# A nanobody and a loop tyrosine on a Listeria protein

A tyrosine in a loop is the landmark of this binding site. Its broad ring shares the surface with hydrophobic side chains on nearby strands, and with a polar patch of serine, threonine, asparagine and aspartate. The target is a two component regulator three Y domain-containing protein from Listeria, and the binder is a 119-residue nanobody.

Target sequence: MKKRTKKKVEKLTELIQSVEVSLKGDFLQTKCQLSIRESKSNYSFAYYVYKTGKTEAIAKSTYTDQDTHKVKLTEGGEYRVKVFVMQNDNQEVKTRTSLPIRKTQIVDI

Starting nanobody: EVQLVESGGGLVQAGGSLRLSCAASGFTVSDDFMGWYRQAPGKQRVVVASIYGSGRTWYPDSVKGRFTISRDNAKNTVYLQMNSLKPEDTAVYYCAKAGFEDLELKIHWGQGTQVTVSS

All structures and changes in binding here come from computation, not measurement. Residues are numbered sequentially along each chain, so the numbers may differ from standard antibody schemes.

That tyrosine is the target's Tyr63, and all three binding loops of the nanobody, CDR1, CDR2 and CDR3, start out touching it. Each variant is built on and compared with the current lead, the best design so far.

## CDR2 and the polar patch

The first variant combines Phe33→Leu and Tyr52→Thr. In CDR1, Phe33 rests against the target's Tyr63 and Met86. In CDR2, Tyr52 hydrogen-bonds to the target's Ser44 and Asn88 while lying along Tyr63, Thr64 and Asp65. So here's the deal with this variant: it is predicted to bind far worse. No reliable bound structure emerges. Losing both aromatic rings probably removes useful packing surface, though their effects can't be separated.

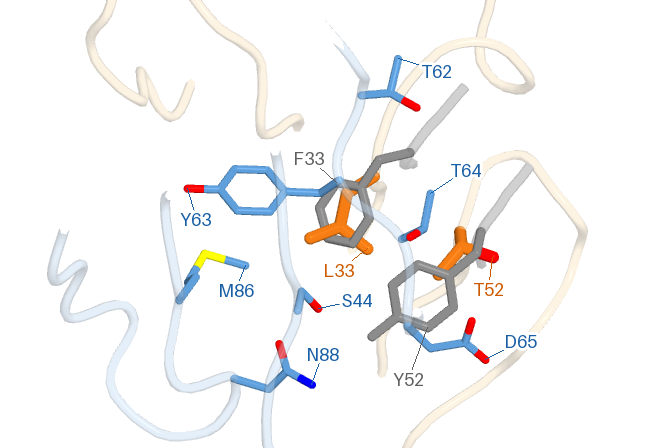
Tyr52→Thr and Phe33→Leu, with old side chains in gray, new ones in orange, and target residues including Ser44, Tyr63 and Met86 in blue. Throughout, dashed lines are the polar contacts of just the one model drawn; some don't hold up in repeat predictions, and the text doesn't count them.

Tyr52→Arg changes only the CDR2 tyrosine, with its bonds to the target's Ser44 and Asn88. My guess, from the prediction, is that it greatly weakens binding. The nanobody can't be placed with confidence. Arginine might seem a good partner for the target's Asp65, but its flexible chain is probably a poor substitute for a rigid ring.

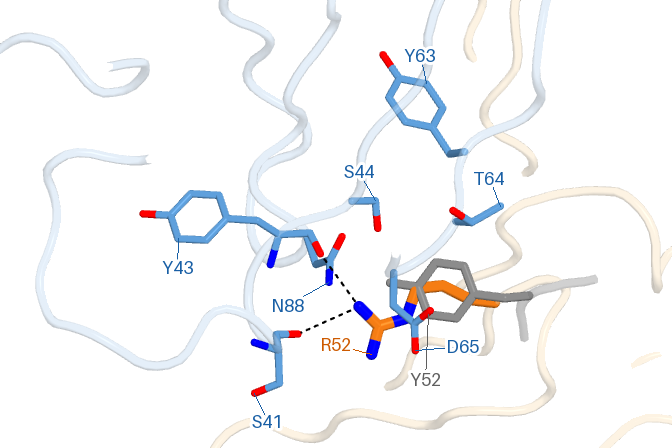
Tyr52→Arg among the target's Ser44, Tyr63, Asp65 and Asn88.

Tyr52→His offers a different ring to the target's Tyr63, Thor64 and Asp65. Modeled in this position, histidine appears to impair binding severely, and the complex is again uncertain. Aromatic character alone seems insufficient, perhaps because histidine is too short to reach where the tyrosine hydroxyl does.

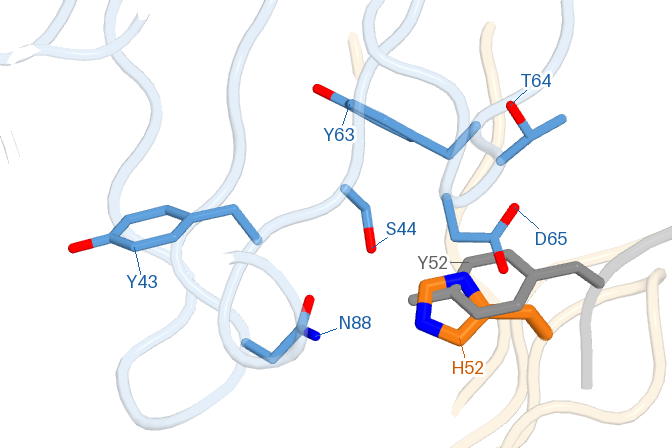
Tyr52→His beside the target's Ser44, Tyr63 and Asn88.

Further along CDR2 come Arg56→Phe and Trp58→Val. Arg56 forms a salt bridge with the target's Asp65. Trp58 hydrogen-bonds to the backbone of the target's Ser41 and leans on that residue, Asn88 and Asp89. Once both mutations are in the sequence, affinity is expected to be much lower. There is no dependable structure to inspect, but neither new side chain can make the old polar interactions, and either loss could matter.

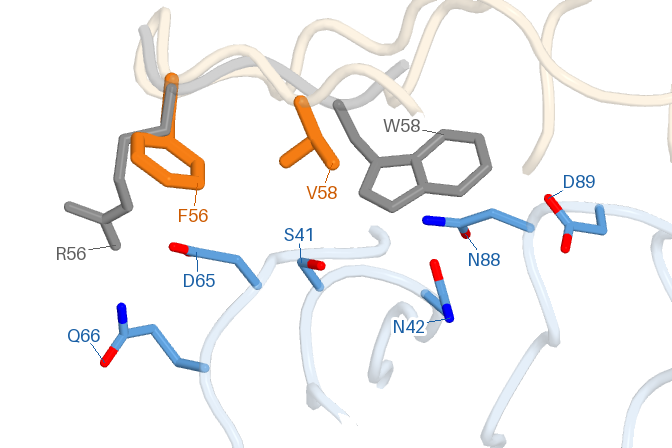
Trp58→Val and Arg56→Phe near the target's Ser41, Asp65, Asn88 and Asp89.

Tyr52→Leu is paired with Leu105→Met. Tyr52 links to the target's Ser44 and Asn88, while Leu105, in CDR3, touches the target's Tyr63 and Phe84. As far as predicted binding goes, the pair is highly detrimental, and it yields no convincing complex. Leucine lacks tyrosine's ring and hydroxyl, which fits the earlier results, although methionine may contribute. The starting design remains the current lead.

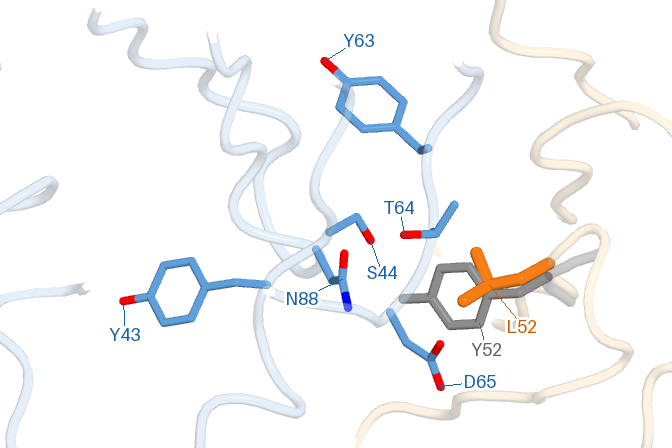
Tyr52→Leu, overlaid on the earlier design's pose, with the target's Ser44, Tyr63 and Asn88.

## CDR1, CDR3 and the aromatic patch

The next variant carries Asp32→Tyr and Phe100→Ile. Asp32, in CDR1, hydrogen-bonds to the target's Thr62, and Phe100, in CDR3, sits against the target's Tyr48. On this prediction, the pair would make binding stronger.

Tyr32 now lies against the target's Thr62, and Ile100 reaches the target's Tyr63 and Phe84 as well as Tyr48. The binder's Leu103 also settles onto Tyr48 and Phe84, and its Leu105 picks up the target's Gln91. A compact, branched side chain may let CDR3 nestle among these rings, but Tyr32 could be just as responsible. Both mutations carry forward in the current lead.

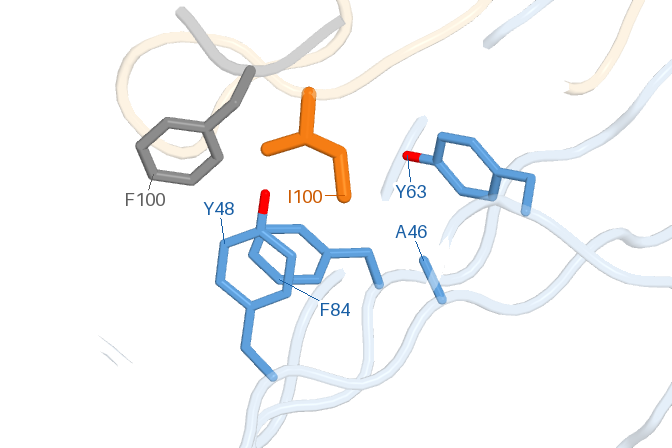
Phe100→Ile with the target's Ala46, Tyr48, Tyr63 and Phe84.

## Around the target's Ser41 and Asp65

Trp58→Tyr replaces a ring that, in the current lead, rests on the target's Ser41 and bonds to its backbone. Here's the deal with this one: in the model, it binds about the same. Tyr58 loses the hydrogen bond but touches the target's Ser41, Asn42 and Asn88, and the binder's framework residue Val47 also meets Asn88. The added packing may offset the loss. The lead keeps Trp58.

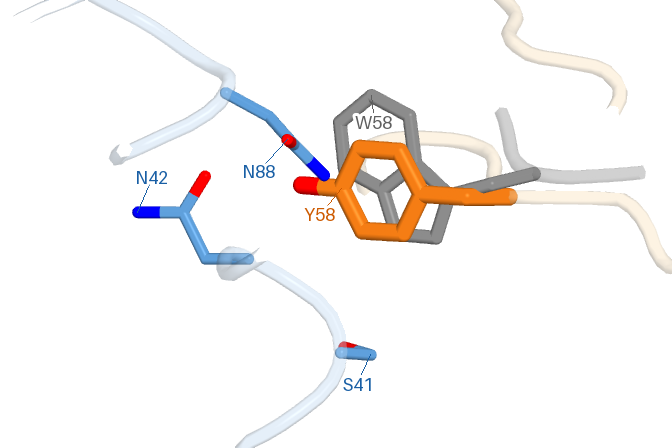
Trp58→Tyr next to the target's Ser41, Asn42 and Asn88.

Tyr52→Leu now comes with Gly99→Ser. Here Tyr52 bonds to the target's Ser44 and covers Tyr63 through Asp65, while Gly99 in CDR3 only grazes the target's Tyr63. Going by the computation, my guess is that the pair sharply weakens binding. No trustworthy arrangement results. The missing tyrosine is the natural suspect, though the serine is not tested separately.

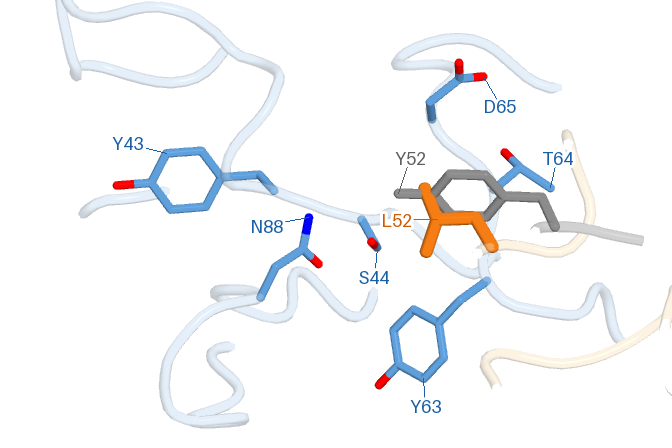
Tyr52→Leu facing the target's Ser44, Tyr63, Thr64 and Asp65.

Trp58→Leu puts an aliphatic side chain where tryptophan bonds to the backbone of the target's Ser41. What is modeled here appears to leave binding essentially unaffected. Leu58 still touches Ser41, the binder's Tyr37 and Val47 engage the target's Asn88, and the binder's Trp109 meets the target's Gln91. Tryptophan's hydrogen bond seems dispensable, at least in this setting. The lead is unchanged.

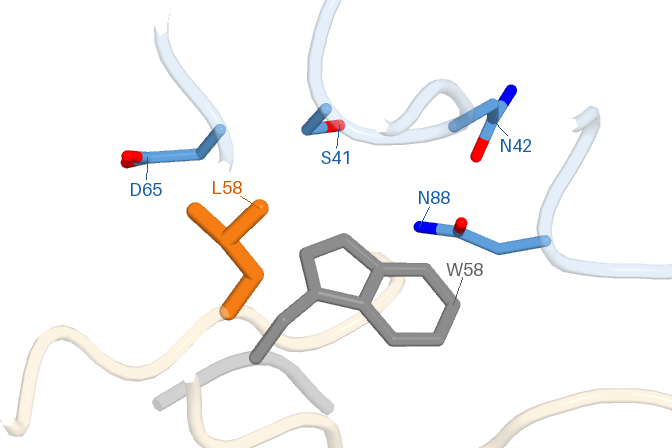
Trp58→Leu with the target's Ser41, Asn42, Asp65 and Asn88.

Trp58→Phe and Ile100→Met alter both the contact with the target's Ser41 and the one with its Tyr48, Tyr63 and Phe84. With these in the sequence, computed affinity is much lower. Both new side chains keep the old packing partners. The bond to Ser41 goes, but it also goes with tyrosine or leucine at position 58, so the contacts don't explain the drop. Methionine's flexibility is one possible cost.

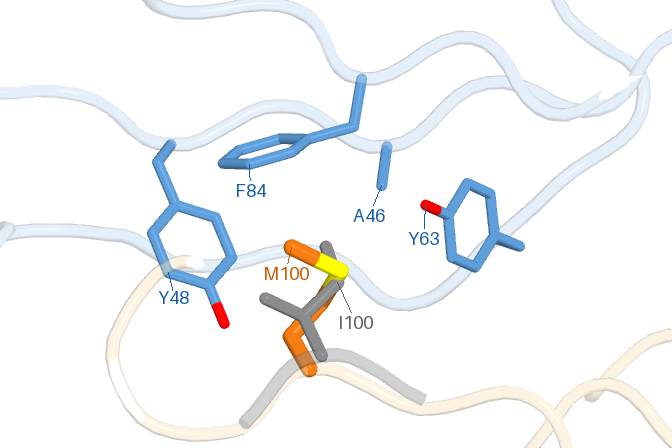
Ile100→Met among the target's Ala46, Tyr48, Tyr63 and Phe84.

Next are Arg56→Ser and Gly99→Ala. Arg56 lies against the target's Asp65 in a salt bridge, and Gly99 just brushes the target's Tyr63. As far as binding goes, the combination is predicted to be beneficial.

Ser56 hydrogen-bonds to Asp65, while Ala99 still hardly reaches Tyr63. In the binder's framework, Tyr37 bonds to the backbone of the target's Asn88, and Val47 touches Asn88 and bonds through its own backbone to the target's Asp89. The binder's Leu103 leaves the target's Phe84. Serine may satisfy the aspartate without immobilizing a long side chain, or alanine may stiffen CDR3. Both join the current lead.

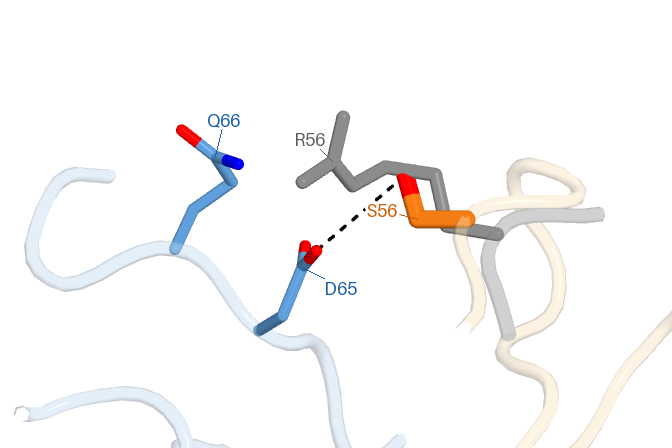
Arg56→Ser beside the target's Asp65 and Gln66.

## The loops surrounding the target's Tyr63

Ile100→Leu and Leu105→Lys both lie in CDR3. Ile100 contacts the target's Tyr48, Tyr63 and Phe84, and Leu105 now sits among the target's Tyr63, Met86, Gln91 and Val93. On this prediction, binding would be far weaker.

Leu100 trades Phe84 for the target's Ala46, and Lys105 finds no lasting partner. The nanobody shifts, and its Asp31 and Tyr32 lose their hold on the target's Thr62. A plausible reason is that lysine's charge prefers water to this largely nonpolar surface.

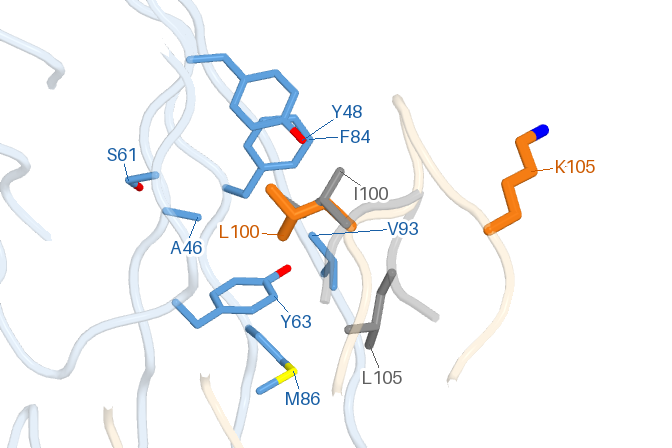
Ile100→Leu and Leu105→Lys with the target's Tyr48, Tyr63, Phe84, Met86 and Val93.

Asp31→Asn accompanies Leu105→Ile. Asp31, in CDR1, bonds through its backbone to the target's Thr62, while Leu105 spans the target's Tyr63, Met86, Gln91 and Val93. The deal with this variant is much worse predicted binding. Asn31 scarcely meets Thr62. Ile105 gains the target's Phe84 but loses Met86 and Gln91, and the binder's Ser56 no longer bonds to the target's Asp65. Isoleucine branches closer to the backbone than leucine and may fit poorly, though the CDR1 mutation could share the blame.

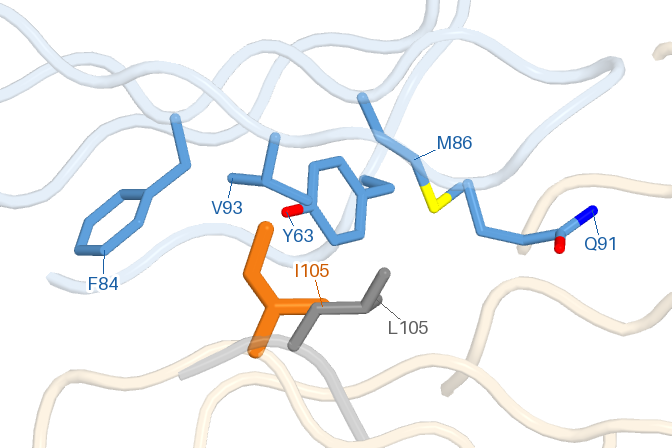
Leu105→Ile near the target's Tyr63, Phe84, Met86, Gln91 and Val93.

Ile100→Leu now appears alone, at the position facing the target's Tyr48, Tyr63 and Phe84. My guess from the model is that it leaves binding about unchanged. Leucine touches the same rings, so either isomer seems to fit. This points to Lys105 as the likely problem in the earlier pairing. The lead keeps Ile100.

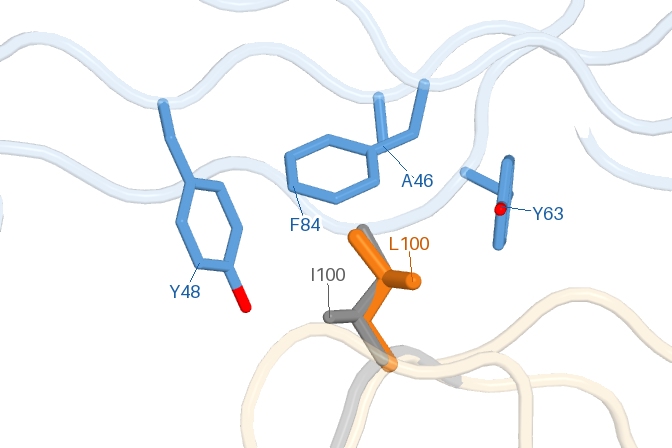
Ile100→Leu beside the target's Ala46, Tyr48, Tyr63 and Phe84.

Back in CDR2, Tyr52→Ala comes with Ser54→Gly. Tyr52 bonds to the target's Ser44 and Asn88 and lines Tyr63 through Asp65, while Ser54 only skims the target's Asp65. The pair, as modeled, appears to impair binding. Ala52 retains just the target's Thr64, Gly54 has no consistent contact, and the framework loses its bonds to the target's Asn88 and Asp89. The absent ring and hydroxyl are again a likely cause, but the contacts don't show why this drop is milder than the others involving position 52.

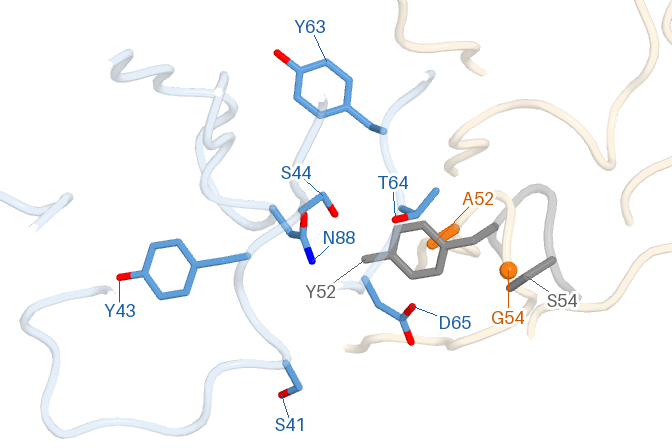
Tyr52→Ala and Ser54→Gly with the target's Ser44, Tyr63, Thr64, Asp65 and Asn88.

Ala98→Ile enlarges a residue at the base of CDR3 that rests on the target's Met86. Once it is in the sequence, affinity is predicted to be higher. Ile98 itself makes only glancing contact with the target's Tyr63 and Met86. However, the binder's Phe33 gains the target's Ser44 and Tyr63, and its Tyr37 gains the target's Gln91, while some links to Thr62 and Asn88 disappear. The benefit may be indirect, with the added bulk positioning nearby binder side chains. This variant becomes the current lead.

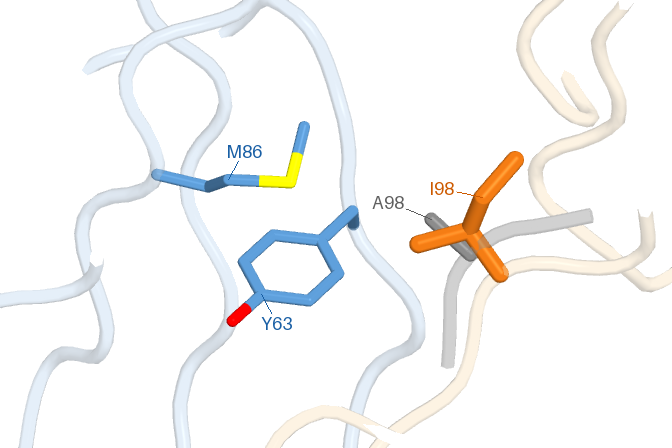
Ala98→Ile near the target's Tyr63 and Met86.

Ser56→Asn is paired with Leu105→Trp. Ser56 bonds to the target's Asp65, and Leu105 touches the target's Tyr63, Met86, Gln91 and Val93. For computed binding, the pair is strongly detrimental. Asn56 keeps the bond to Asp65, whereas Trp105 loses Tyr63 and Met86. That suggests tryptophan is too bulky to sit where leucine does, although neither mutation is isolated.

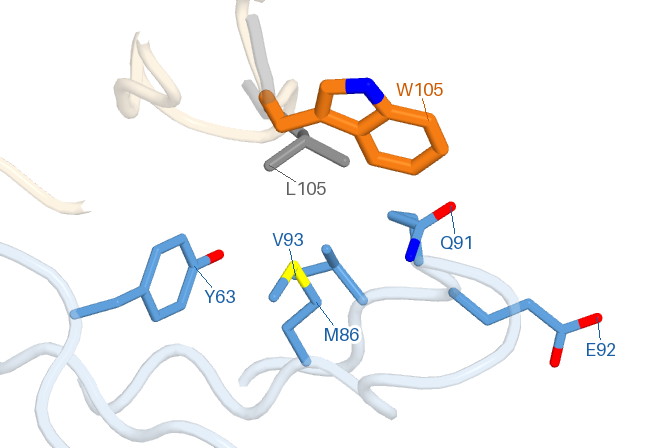
Leu105→Trp among the target's Tyr63, Met86, Gln91 and Val93.

## The whole interface

The best design overall carries Asp32→Tyr, Arg56→Ser, Ala98→Ile, Gly99→Ala and Phe100→Ile. It is predicted to bind far better than the start, and its interface is modeled with confidence.

Final sequence: EVQLVESGGGLVQAGGSLRLSCAASGFTVSDYFMGWYRQAPGKQRVVVASIYGSGSTWYPDSVKGRFTISRDNAKNTVYLQMNSLKPEDTAVYYCAKIAIEDLELKIHWGQGTQVTVSS

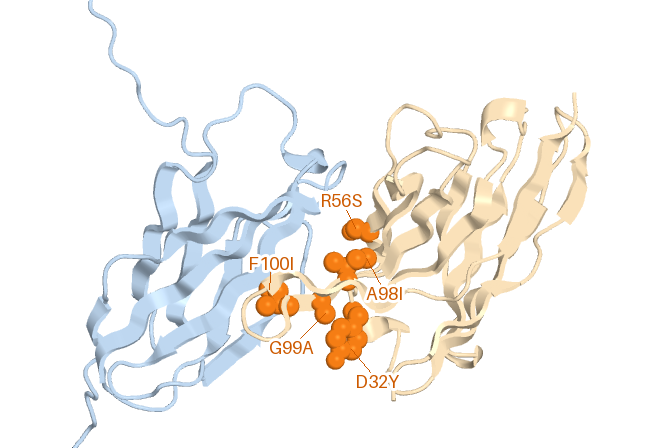
The final complex, with the target in pale blue, the binder in pale orange, and side chains that differ from the start as orange spheres.

The predictions favor a binder that surrounds the target's Tyr63 with closely fitting side chains. In CDR2, that means tyrosine at position 52, with its ring against the target's loop and hydrogen bonds to Ser44 and Asn88. In CDR3, it means isoleucine or leucine at 100 for the target's Tyr48, Tyr63 and Phe84, and leucine at 105 for the surface around Met86 and Val93.

The binder's Phe33 completes that packing, and isoleucine is favored over alanine at 98, probably as support. Tyr32 is favored together with Ile100, and Ser56, a small polar partner for the target's Asp65, together with Ala99. Binder position 58 is more forgiving, accepting tryptophan, tyrosine or leucine.

The predictions argue against replacing the binder's Tyr52 and, on evidence from paired mutations only, against changing the charge, size or shape of its Leu105. They also disfavor Phe56 with Val58, and Phe58 with Met100. Hydrophobicity alone does not appear to be enough for this target: a side chain also needs the length and branching that suit its position.